Substitutions in a nanobody against a Polaromonas PEGA domain protein

The target was a PEGA domain-containing protein from Polaromonas sp.

Target sequence: MKSRLKFFKNASVVFASFWFLSACGNGAYDGVACTTEARSSVDISVLDTLGLPLRDYEVIYQINQGAVQKTICSTSSPCAIDFEKAGAFSFTVSKSGFQSVTGEVTVSKDVCHVITQRVTLTLKAF

Starting nanobody, numbered sequentially along the chain: EVQLVESGGGLVQAGGSLRLSCVASGISLLEDLNAWYRQPPGNERDWVATIFDNFKFYADSVKGRFTVSRDNAKNTLYLQMNSLEPEDTATYYCWDQDHKIWGQGTLVTVSS

Computed backbone of the complex, before any changes:
Amino acid sequence: MKSRLKFFKNASVVFASFWFLSACGNGAYDGVACTTEARSSVDISVLDTLGLPLRDYEVIYQINQGAVQKTICSTSSPCAIDFEKAGAFSFTVSKSGFQSVTGEVTVSKDVCHVITQRVTLTLKAF
Amino acid sequence: EVQLVESGGGLVQAGGSLRLSCVASGISLLEDLNAWYRQPPGNERDWVATIFDNFKFYADSVKGRFTVSRDNAKNTLYLQMNSLEPEDTATYYCWDQDHKIWGQGTLVTVSS
Repeated sequence: MKSRLKFFKNASVVFASFWFLSACGNGAYDGVACTTEARSSVDISVLDTLGLPLRDYEVIYQINQGAVQKTICSTSSPCAIDFEKAGAFSFTVSKSGFQSVTGEVTVSKDVCHVITQRVTLTLKAF
Repeated sequence: EVQLVESGGGLVQAGGSLRLSCVASGISLLEDLNAWYRQPPGNERDWVATIFDNFKFYADSVKGRFTVSRDNAKNTLYLQMNSLEPEDTATYYCWDQDHKIWGQGTLVTVSS
């Protein structure tokens, strides 16, 4: 039910026109159909110095000059840092017993969704 | 009952100082991300300052004038506001992100 296609202007049309099987099968639409699921803005992978994924860490982040927020990352899987937010992300990864690490990435957006940025960081124990 | 209660607001002349307190009950502020927001009359709620662990962050408009701090033993968040300007007039709110709880707010009025 929530995976409904939506149409936006300024995007490639995915439909084939009925009966017009030629290359101009998109004459009825000049937009792109977009999915409605939220995409992560940044996916962070956090490793130790042996390259093993860490868990139970937190990411403090700010988008441009906006509010400083926190994401709690409880598993060893990549951690999503916000959803559908574009802008200049700055972040600090914090885990008890490890030295904090900072990073920055710019998240851009296409006509439908943010373009997820994937970042890998290494934490060093004290 | 889980709640955050702000206090310390009031009327102050420009250039003056105030210290706001936010006492938490029913939750611990330890290890939480806590913040101060403010809502000027007729405007949206704006971010002011954040504290998490030993990290402190400030909006550009208050940097150098305001200091956020936390006393974990008293379960209390503070905002020290110095060199107040009329533009600082707002209702100030305490926020705990981990529990998603707002305080009721305390009014600060800065007169010229």

Every structure and outcome here reflects how a predictive model saw the interface, and none was measured in a laboratory.

The first step changed the starting nanobody's Leu33 to Gly and Phe55 to Trp. Leu33, in CDR1, lay against the target's Gln69 and Lys70, while Phe55, in CDR2, rested on the target's Thr92. Together the substitutions produced much weaker predicted binding, and the starting design remained the parent, the best design so far. The variant could not be placed reliably on the target. Glycine removes a side chain and tryptophan adds bulk, and either could have been responsible.

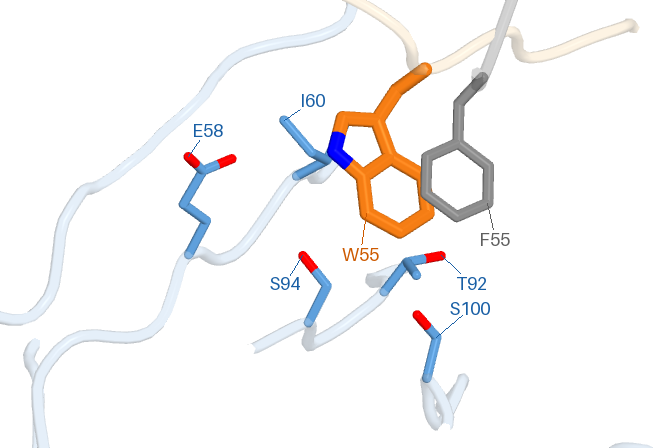
Phe55 to Trp near target Glu58, Ile60 and Thr92, with the old side chain gray, the new one orange and target residues blue. In every panel, a dashed line is a polar contact in that particular model; some don't hold up in repeat predictions, and the text doesn't count them.

Next came Leu33 to Trp alone, again replacing the side chain that met target Gln69 and Lys70. The modelled complex was likely far looser than the parent's, and the substitution was dropped. No dependable binding arrangement emerged. Tryptophan is hydrophobic too, but its rigid double ring may not have fitted the space leucine occupied.

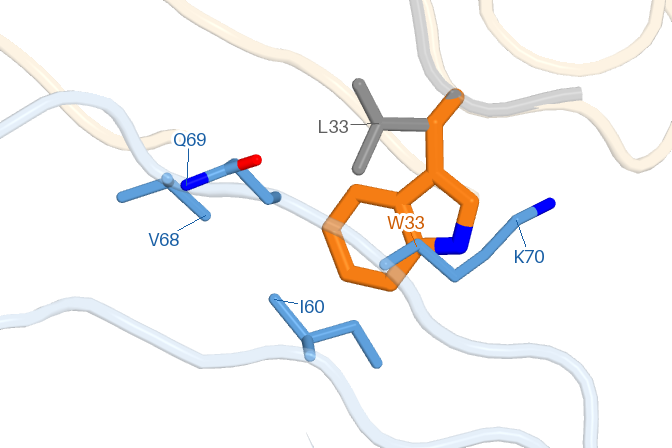
Leu33 to Trp, overlaid on the parent's pose, with target Val68, Gln69 and Lys70.

Step three changed Asp98 to Ser in CDR3, where the aspartate formed a salt bridge with target Lys70. This variant was predicted to bind much less strongly and was discarded. Its position on the target became uncertain. Serine is short and uncharged, so the loss suggested that pairing the lysine with a negative charge helped anchor the nanobody.

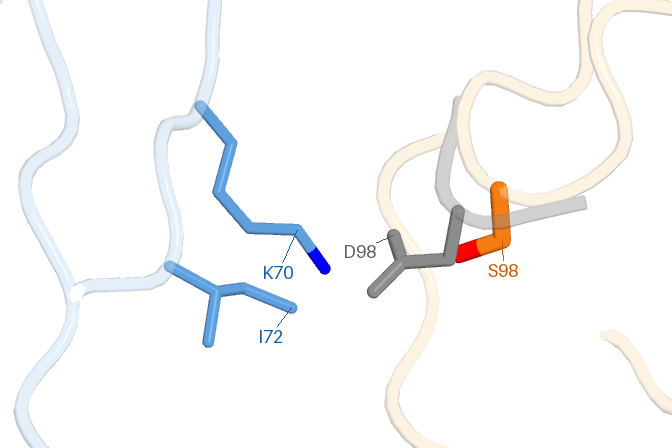
Asp98 to Ser with target Lys70 and Ile72.

Step four combined Phe52 to Gln with Asp98 to Ser. The CDR2 phenylalanine sat against target Glu58, Ile60 and Lys70, and the aspartate paired with that same lysine. In the prediction, the combination seemed highly unfavorable to binding, and it was not kept. Again no clear complex was found. Since Ser98 had done as much alone, little could be learned about Gln52.

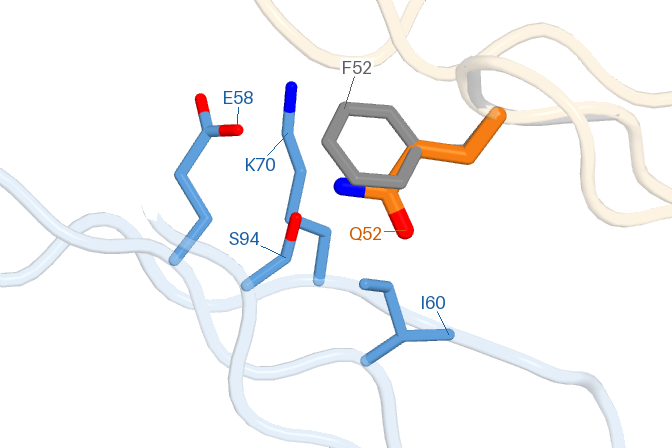
Phe52 to Gln, overlaid on the parent's pose, with target Glu58, Ile60 and Lys70.

Step five changed Phe52 to Tyr, adding a hydroxyl to the ring beside target Glu58, Ile60 and Lys70. The result was tighter predicted binding, and this variant became the parent. Tyr52 kept the ring's contacts and added a hydrogen bond to Glu58. A hydroxyl is a good partner for a carboxylate, which probably explained the gain. It came even though the nanobody's Glu31 lost a backbone hydrogen bond to Lys70 and its Phe57 lost touch with Ile60.

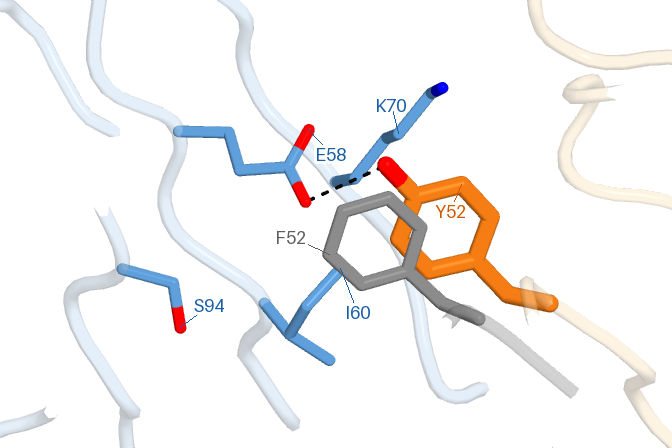
Phe52 to Tyr with target Glu58, Ile60 and Lys70.

Step six paired Leu33 to Val with Phe57 to Val. The leucine contacted target Gln69 and Lys70, and the CDR2 phenylalanine covered target Val68. The resulting complex was predicted to be much looser, so the parent stayed. The model found no convincing placement. Both substitutions kept hydrophobic character while shortening the side chain, so lost reach was a plausible cause at either position.

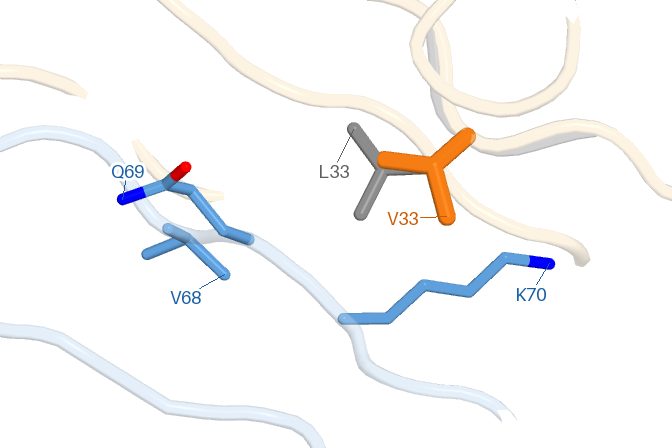
Leu33 to Val, overlaid on the parent's pose, with target Val68, Gln69 and Lys70.

Step seven changed Gln97 to Tyr and Asp98 to Gln in CDR3. Gln97 hydrogen-bonded to the backbone of target Lys70, while Asp98 engaged its charged tip. According to the model, the variant probably bound far less strongly, and it was set aside. It had no well-defined pose. Removing the negative charge echoed step three, although the bulkier tyrosine may also have contributed.

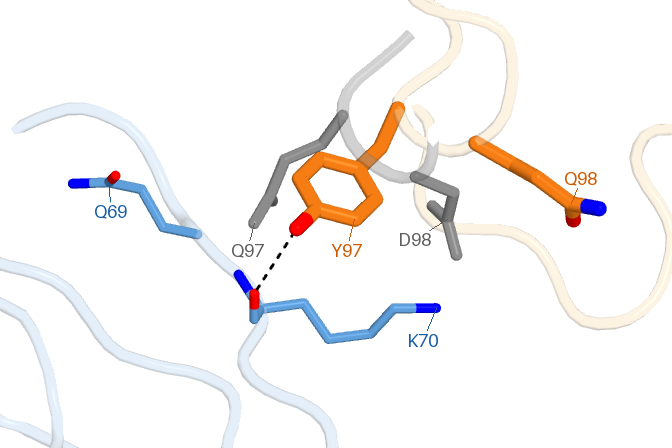
Gln97 to Tyr and Asp98 to Gln with target Gln69 and Lys70.

Step eight changed Asp53 to Lys and Phe55 to Leu, two CDR2 residues without consistent target contact in the parent. The pair appeared favorable to predicted binding, and both were carried forward in a new parent. Lys53 formed a salt bridge with target Glu58, while Leu55 only grazed target Ile60. Reversing a negative charge near a glutamate offered a natural explanation, but neither substitution was tried alone, so the gain belonged to the pair.

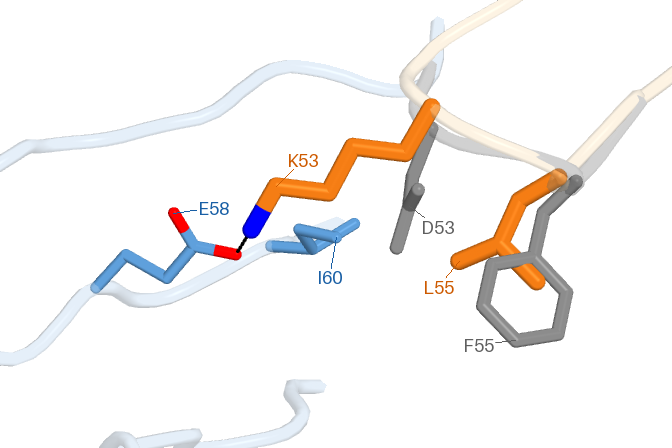
Asp53 to Lys and Phe55 to Leu with target Glu58 and Ile60.

Step nine changed Glu31 to Asp in CDR1, where the glutamate just brushed target Lys70. This left predicted binding essentially unaltered, and the parent was retained. Asp31 made similarly faint contact. The charge was preserved, and the length of so peripheral a side chain apparently mattered little.

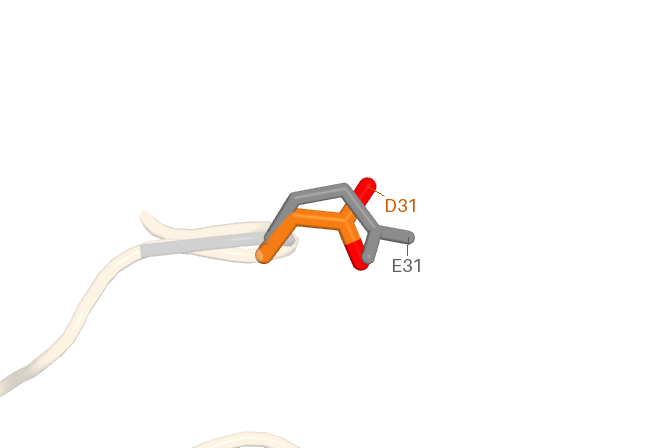
Glu31 to Asp, with no target residue near enough to draw.

Step ten changed Leu33 to Ser, at the contact with target Gln69 and Lys70. The computed complex was likely much looser than the parent's, and serine was rejected. Ser33 scarcely reached Lys70, and the nanobody shifted. Its Tyr52 no longer lay against target Glu58, its Lys53 lost the salt bridge, and its Gln97 lost the bond to the Lys70 backbone. New contacts from nanobody Phe57 to target Ile60 and from Asp98 to Lys70 did not compensate. Leucine's shape may therefore have held neighboring interactions in register.

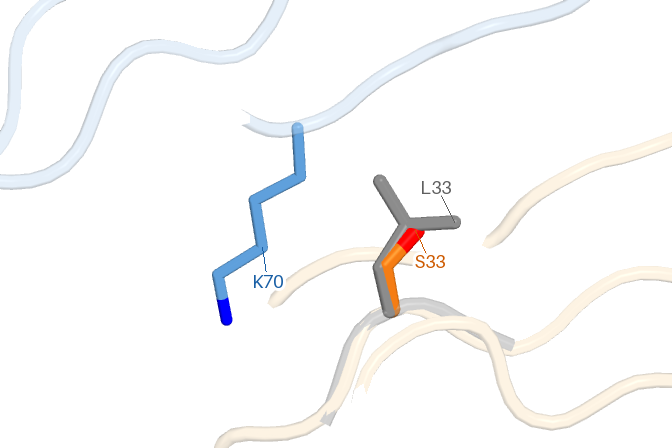
Leu33 to Ser beside target Lys70, with the parent overlaid on the new pose.

Step eleven combined Leu30 to Lys with Tyr52 to Phe. Leu30, in CDR1, had no lasting target contact, whereas Tyr52 hydrogen-bonded to target Glu58 and lay against Ile60 and Lys70. The variant was predicted to bind less strongly and was not kept. Lys30 also stayed clear of the target. Phe52 still met Ile60 and Lys70 but lost Glu58, while nanobody Leu33 and Phe57 picked up target Val68 and Ile60, respectively. In light of step five, the missing hydroxyl was the likelier cause.

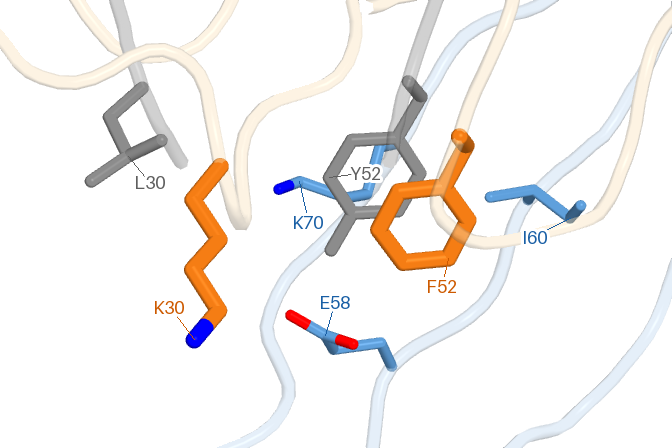
Tyr52 to Phe and Leu30 to Lys with target Glu58, Ile60 and Lys70.

Step twelve changed Glu31 to Asp and Asn34 to Val in CDR1. The glutamate skimmed target Lys70, and the asparagine made no regular contact. The pair seemed inconsequential for predicted binding, so the parent stood. Asp31 still skimmed the lysine and Val34 stayed out of the interface, consistent with neither position contributing much directly.

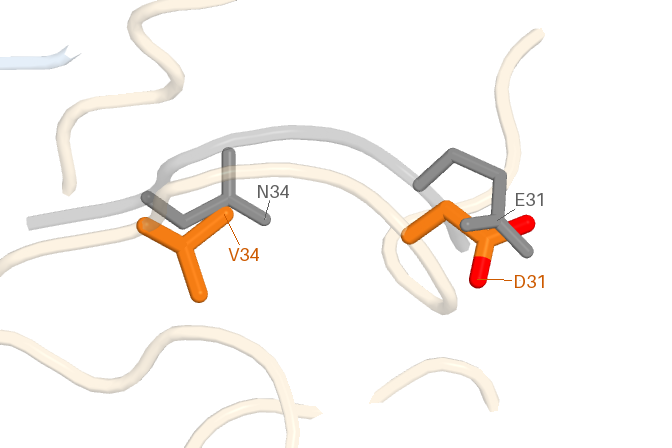
Glu31 to Asp and Asn34 to Val, with no target residue near enough to draw.

Step thirteen changed Tyr52 to Trp and Phe57 to Leu. The tyrosine met target Glu58, Ile60 and Lys70, and the phenylalanine met target Val68. What these produced was far weaker predicted binding, and both were dropped. Leu57 still touched Val68. Trp52 kept the ring's neighbors and reached target Ser94, but lacked the hydrogen bond to Glu58. Nanobody Lys53 gained a hydrogen bond to Ser94, while Asp98 came close to the like-charged Glu58. That repulsion and the lost bond may have outweighed the added contacts, though the smaller residue at 57 could have shared the blame.

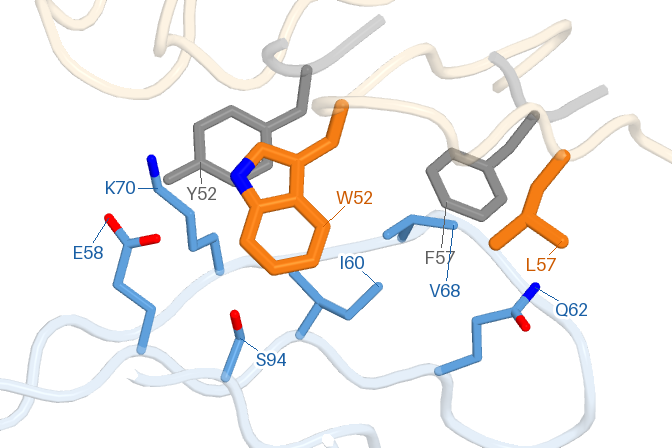
Tyr52 to Trp and Phe57 to Leu with target Glu58, Ile60, Val68, Lys70 and Ser94.

Step fourteen paired Glu31 to Asp with Gln97 to Thr. Glu31 was marginal, while Gln97 lay along target Gln69 and Lys70 and hydrogen-bonded to the lysine's backbone. The modelled complex was likely looser, and the parent was kept. Neither new residue held a contact with the target. Because Asp31 had been neutral alone, the loss pointed to Thr97, probably too short to reach the backbone.

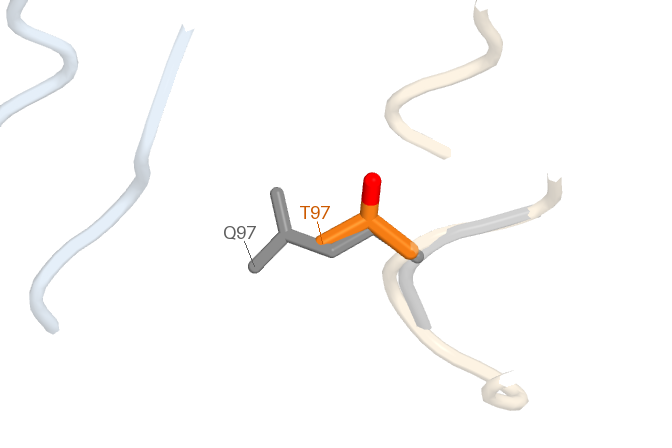
Gln97 to Thr, with the parent overlaid on the new pose and no target residue near enough to draw.

Step fifteen changed Leu33 to Asp and Thr50 to Phe. Leu33 adjoined target Gln69 and Lys70, while Thr50, in CDR2, touched target Val68 and hydrogen-bonded to its backbone. The variant was expected to bind much less strongly and was discarded. No trustworthy pose was obtained. Aspartate put a charge into a hydrophobic contact, and phenylalanine replaced a hydroxyl with a large ring, so either might have disrupted the fit.

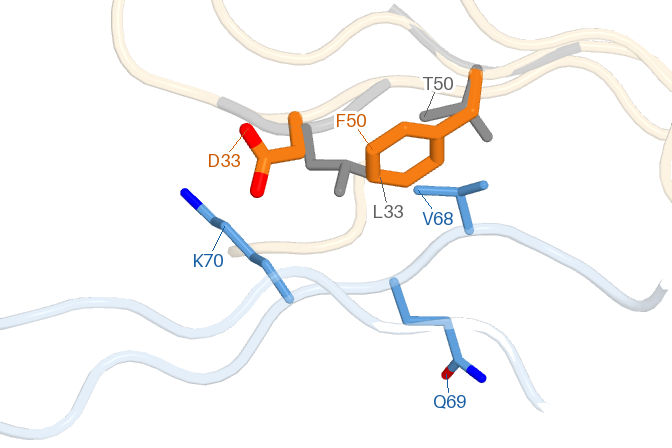
Leu33 to Asp and Thr50 to Phe, overlaid on the parent's pose, with target Val68, Gln69 and Lys70.

Step sixteen placed Leu33 to Arg in the parent, at the contact with target Gln69 and Lys70. It seemed strongly unfavorable to predicted binding and was not adopted. The model could not settle on a complex. Arginine probably matched leucine's space poorly, and it also brought positive charge toward the target's lysine.

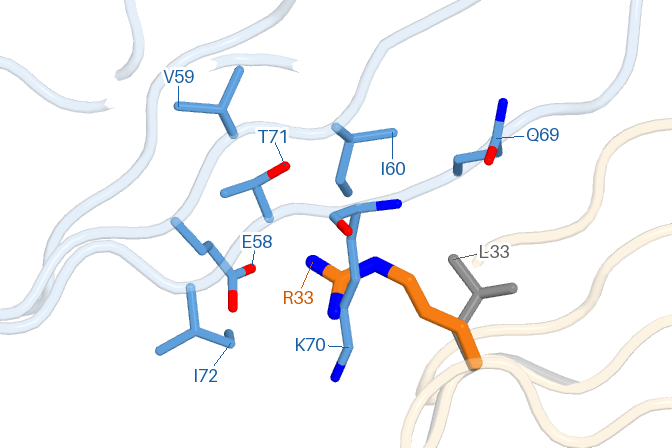
Leu33 to Arg, overlaid on the parent's pose, with target Ile60, Gln69 and Lys70.

Step seventeen changed Leu33 to Lys, facing the same target Gln69 and Lys70. This gave much weaker predicted binding, leaving the parent in place. The pose was again unresolved. Lysine's hydrocarbon stem apparently could not stand in for a compact, branched side chain, and its charge may have added repulsion.

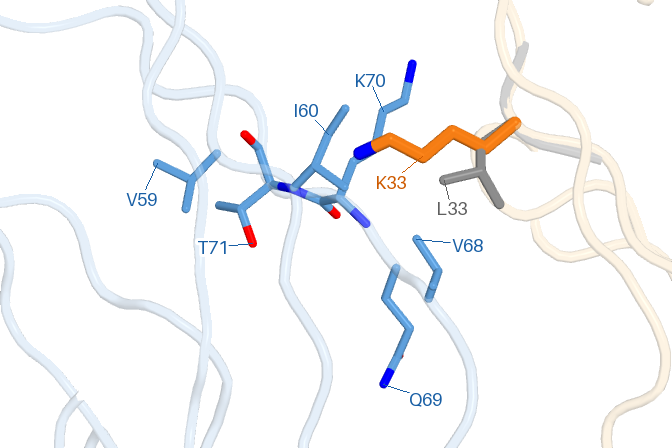
Leu33 to Lys, overlaid on the parent's pose, with target Val68, Gln69 and Lys70.

Step eighteen revisited Leu33 to Trp beside target Gln69 and Lys70, now in the parent carrying Tyr52, Lys53 and Leu55. The predicted complex was far looser, and the substitution was again dropped. As before, no reliable placement emerged, suggesting that the CDR2 changes could not offset a poor fit here.

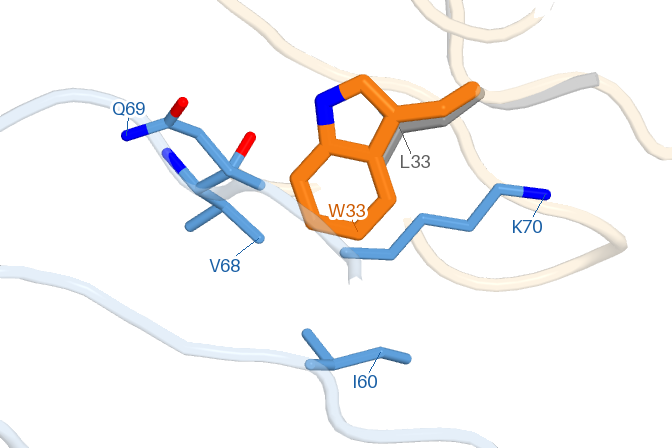
Leu33 to Trp, overlaid on the parent's pose, with target Ile60, Val68, Gln69 and Lys70.

Step nineteen changed Tyr52 to Gln, replacing the ring that met target Glu58, Ile60 and Lys70. The variant was predicted to bind far less strongly and was not kept. Gln52 touched only Ile60, although nanobody Leu33 gained contact with target Val68. Glutamine can donate hydrogen bonds, but it made none to Glu58. The site seemed to need both a ring and a suitably placed donor.

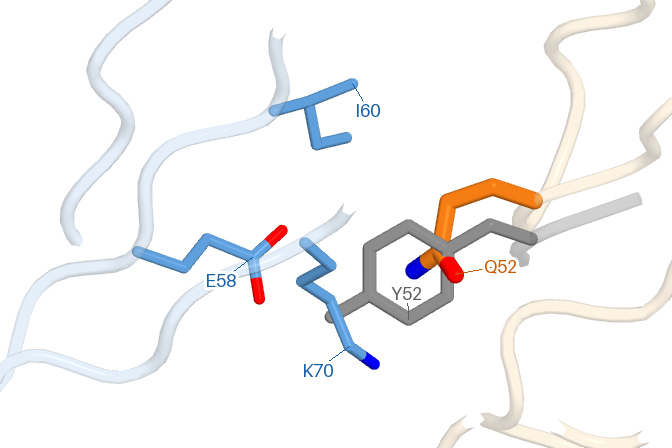
Tyr52 to Gln with target Glu58, Ile60 and Lys70.

The best design overall came from step eight and carried Phe52 to Tyr, Asp53 to Lys and Phe55 to Leu. Its interface was modelled with confidence, and its predicted binding was far better than the starting nanobody's.

Final sequence: EVQLVESGGGLVQAGGSLRLSCVASGISLLEDLNAWYRQPPGNERDWVATIYKNLKFYADSVKGRFTVSRDNAKNTLYLQMNSLEPEDTATYYCWDQDHKIWGQGTLVTVSS

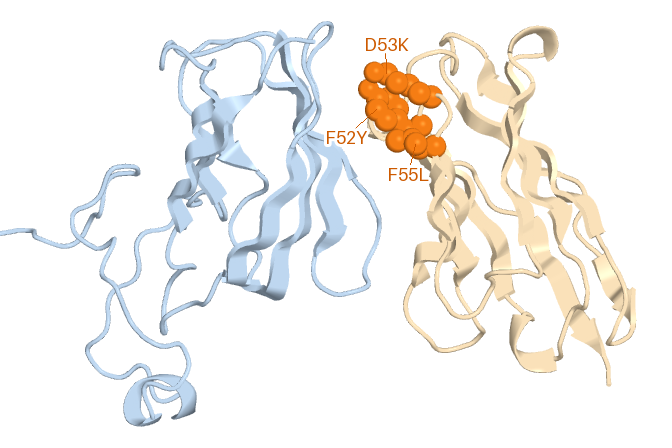
The whole final complex, with the target pale blue, the nanobody pale orange and the side chains that differ from the start as orange spheres.

The predictions favored a binder that engaged the target's strand residues Glu58, Ile60, Gln69 and Lys70, along with the loop from Gly66 to Val68. Around Lys70, they favored leucine at nanobody position 33 for its hydrophobic fit, glutamine at 97 to reach the backbone, and a negative aspartate at 98. Toward Glu58, they favored tyrosine at 52, whose ring also covered Ile60 and Lys70, and a positive lysine at 53, which was tested only together with Leu55. The target's loop was held by the nanobody's framework Trp47, with Thr50 and Phe57 on Val68. Trp47 was never varied, and the other two changed only in combinations, so their individual requirements remained less certain.

The predictions argued against smaller, bulkier or charged residues at nanobody position 33, neutralizing 98, shortening 97, and giving up the ring or hydroxyl at 52. Bringing an acidic side chain near target Glu58 also looked unwise, while the substitutions tried at the nanobody's peripheral positions 31 and 34 offered no predicted gain.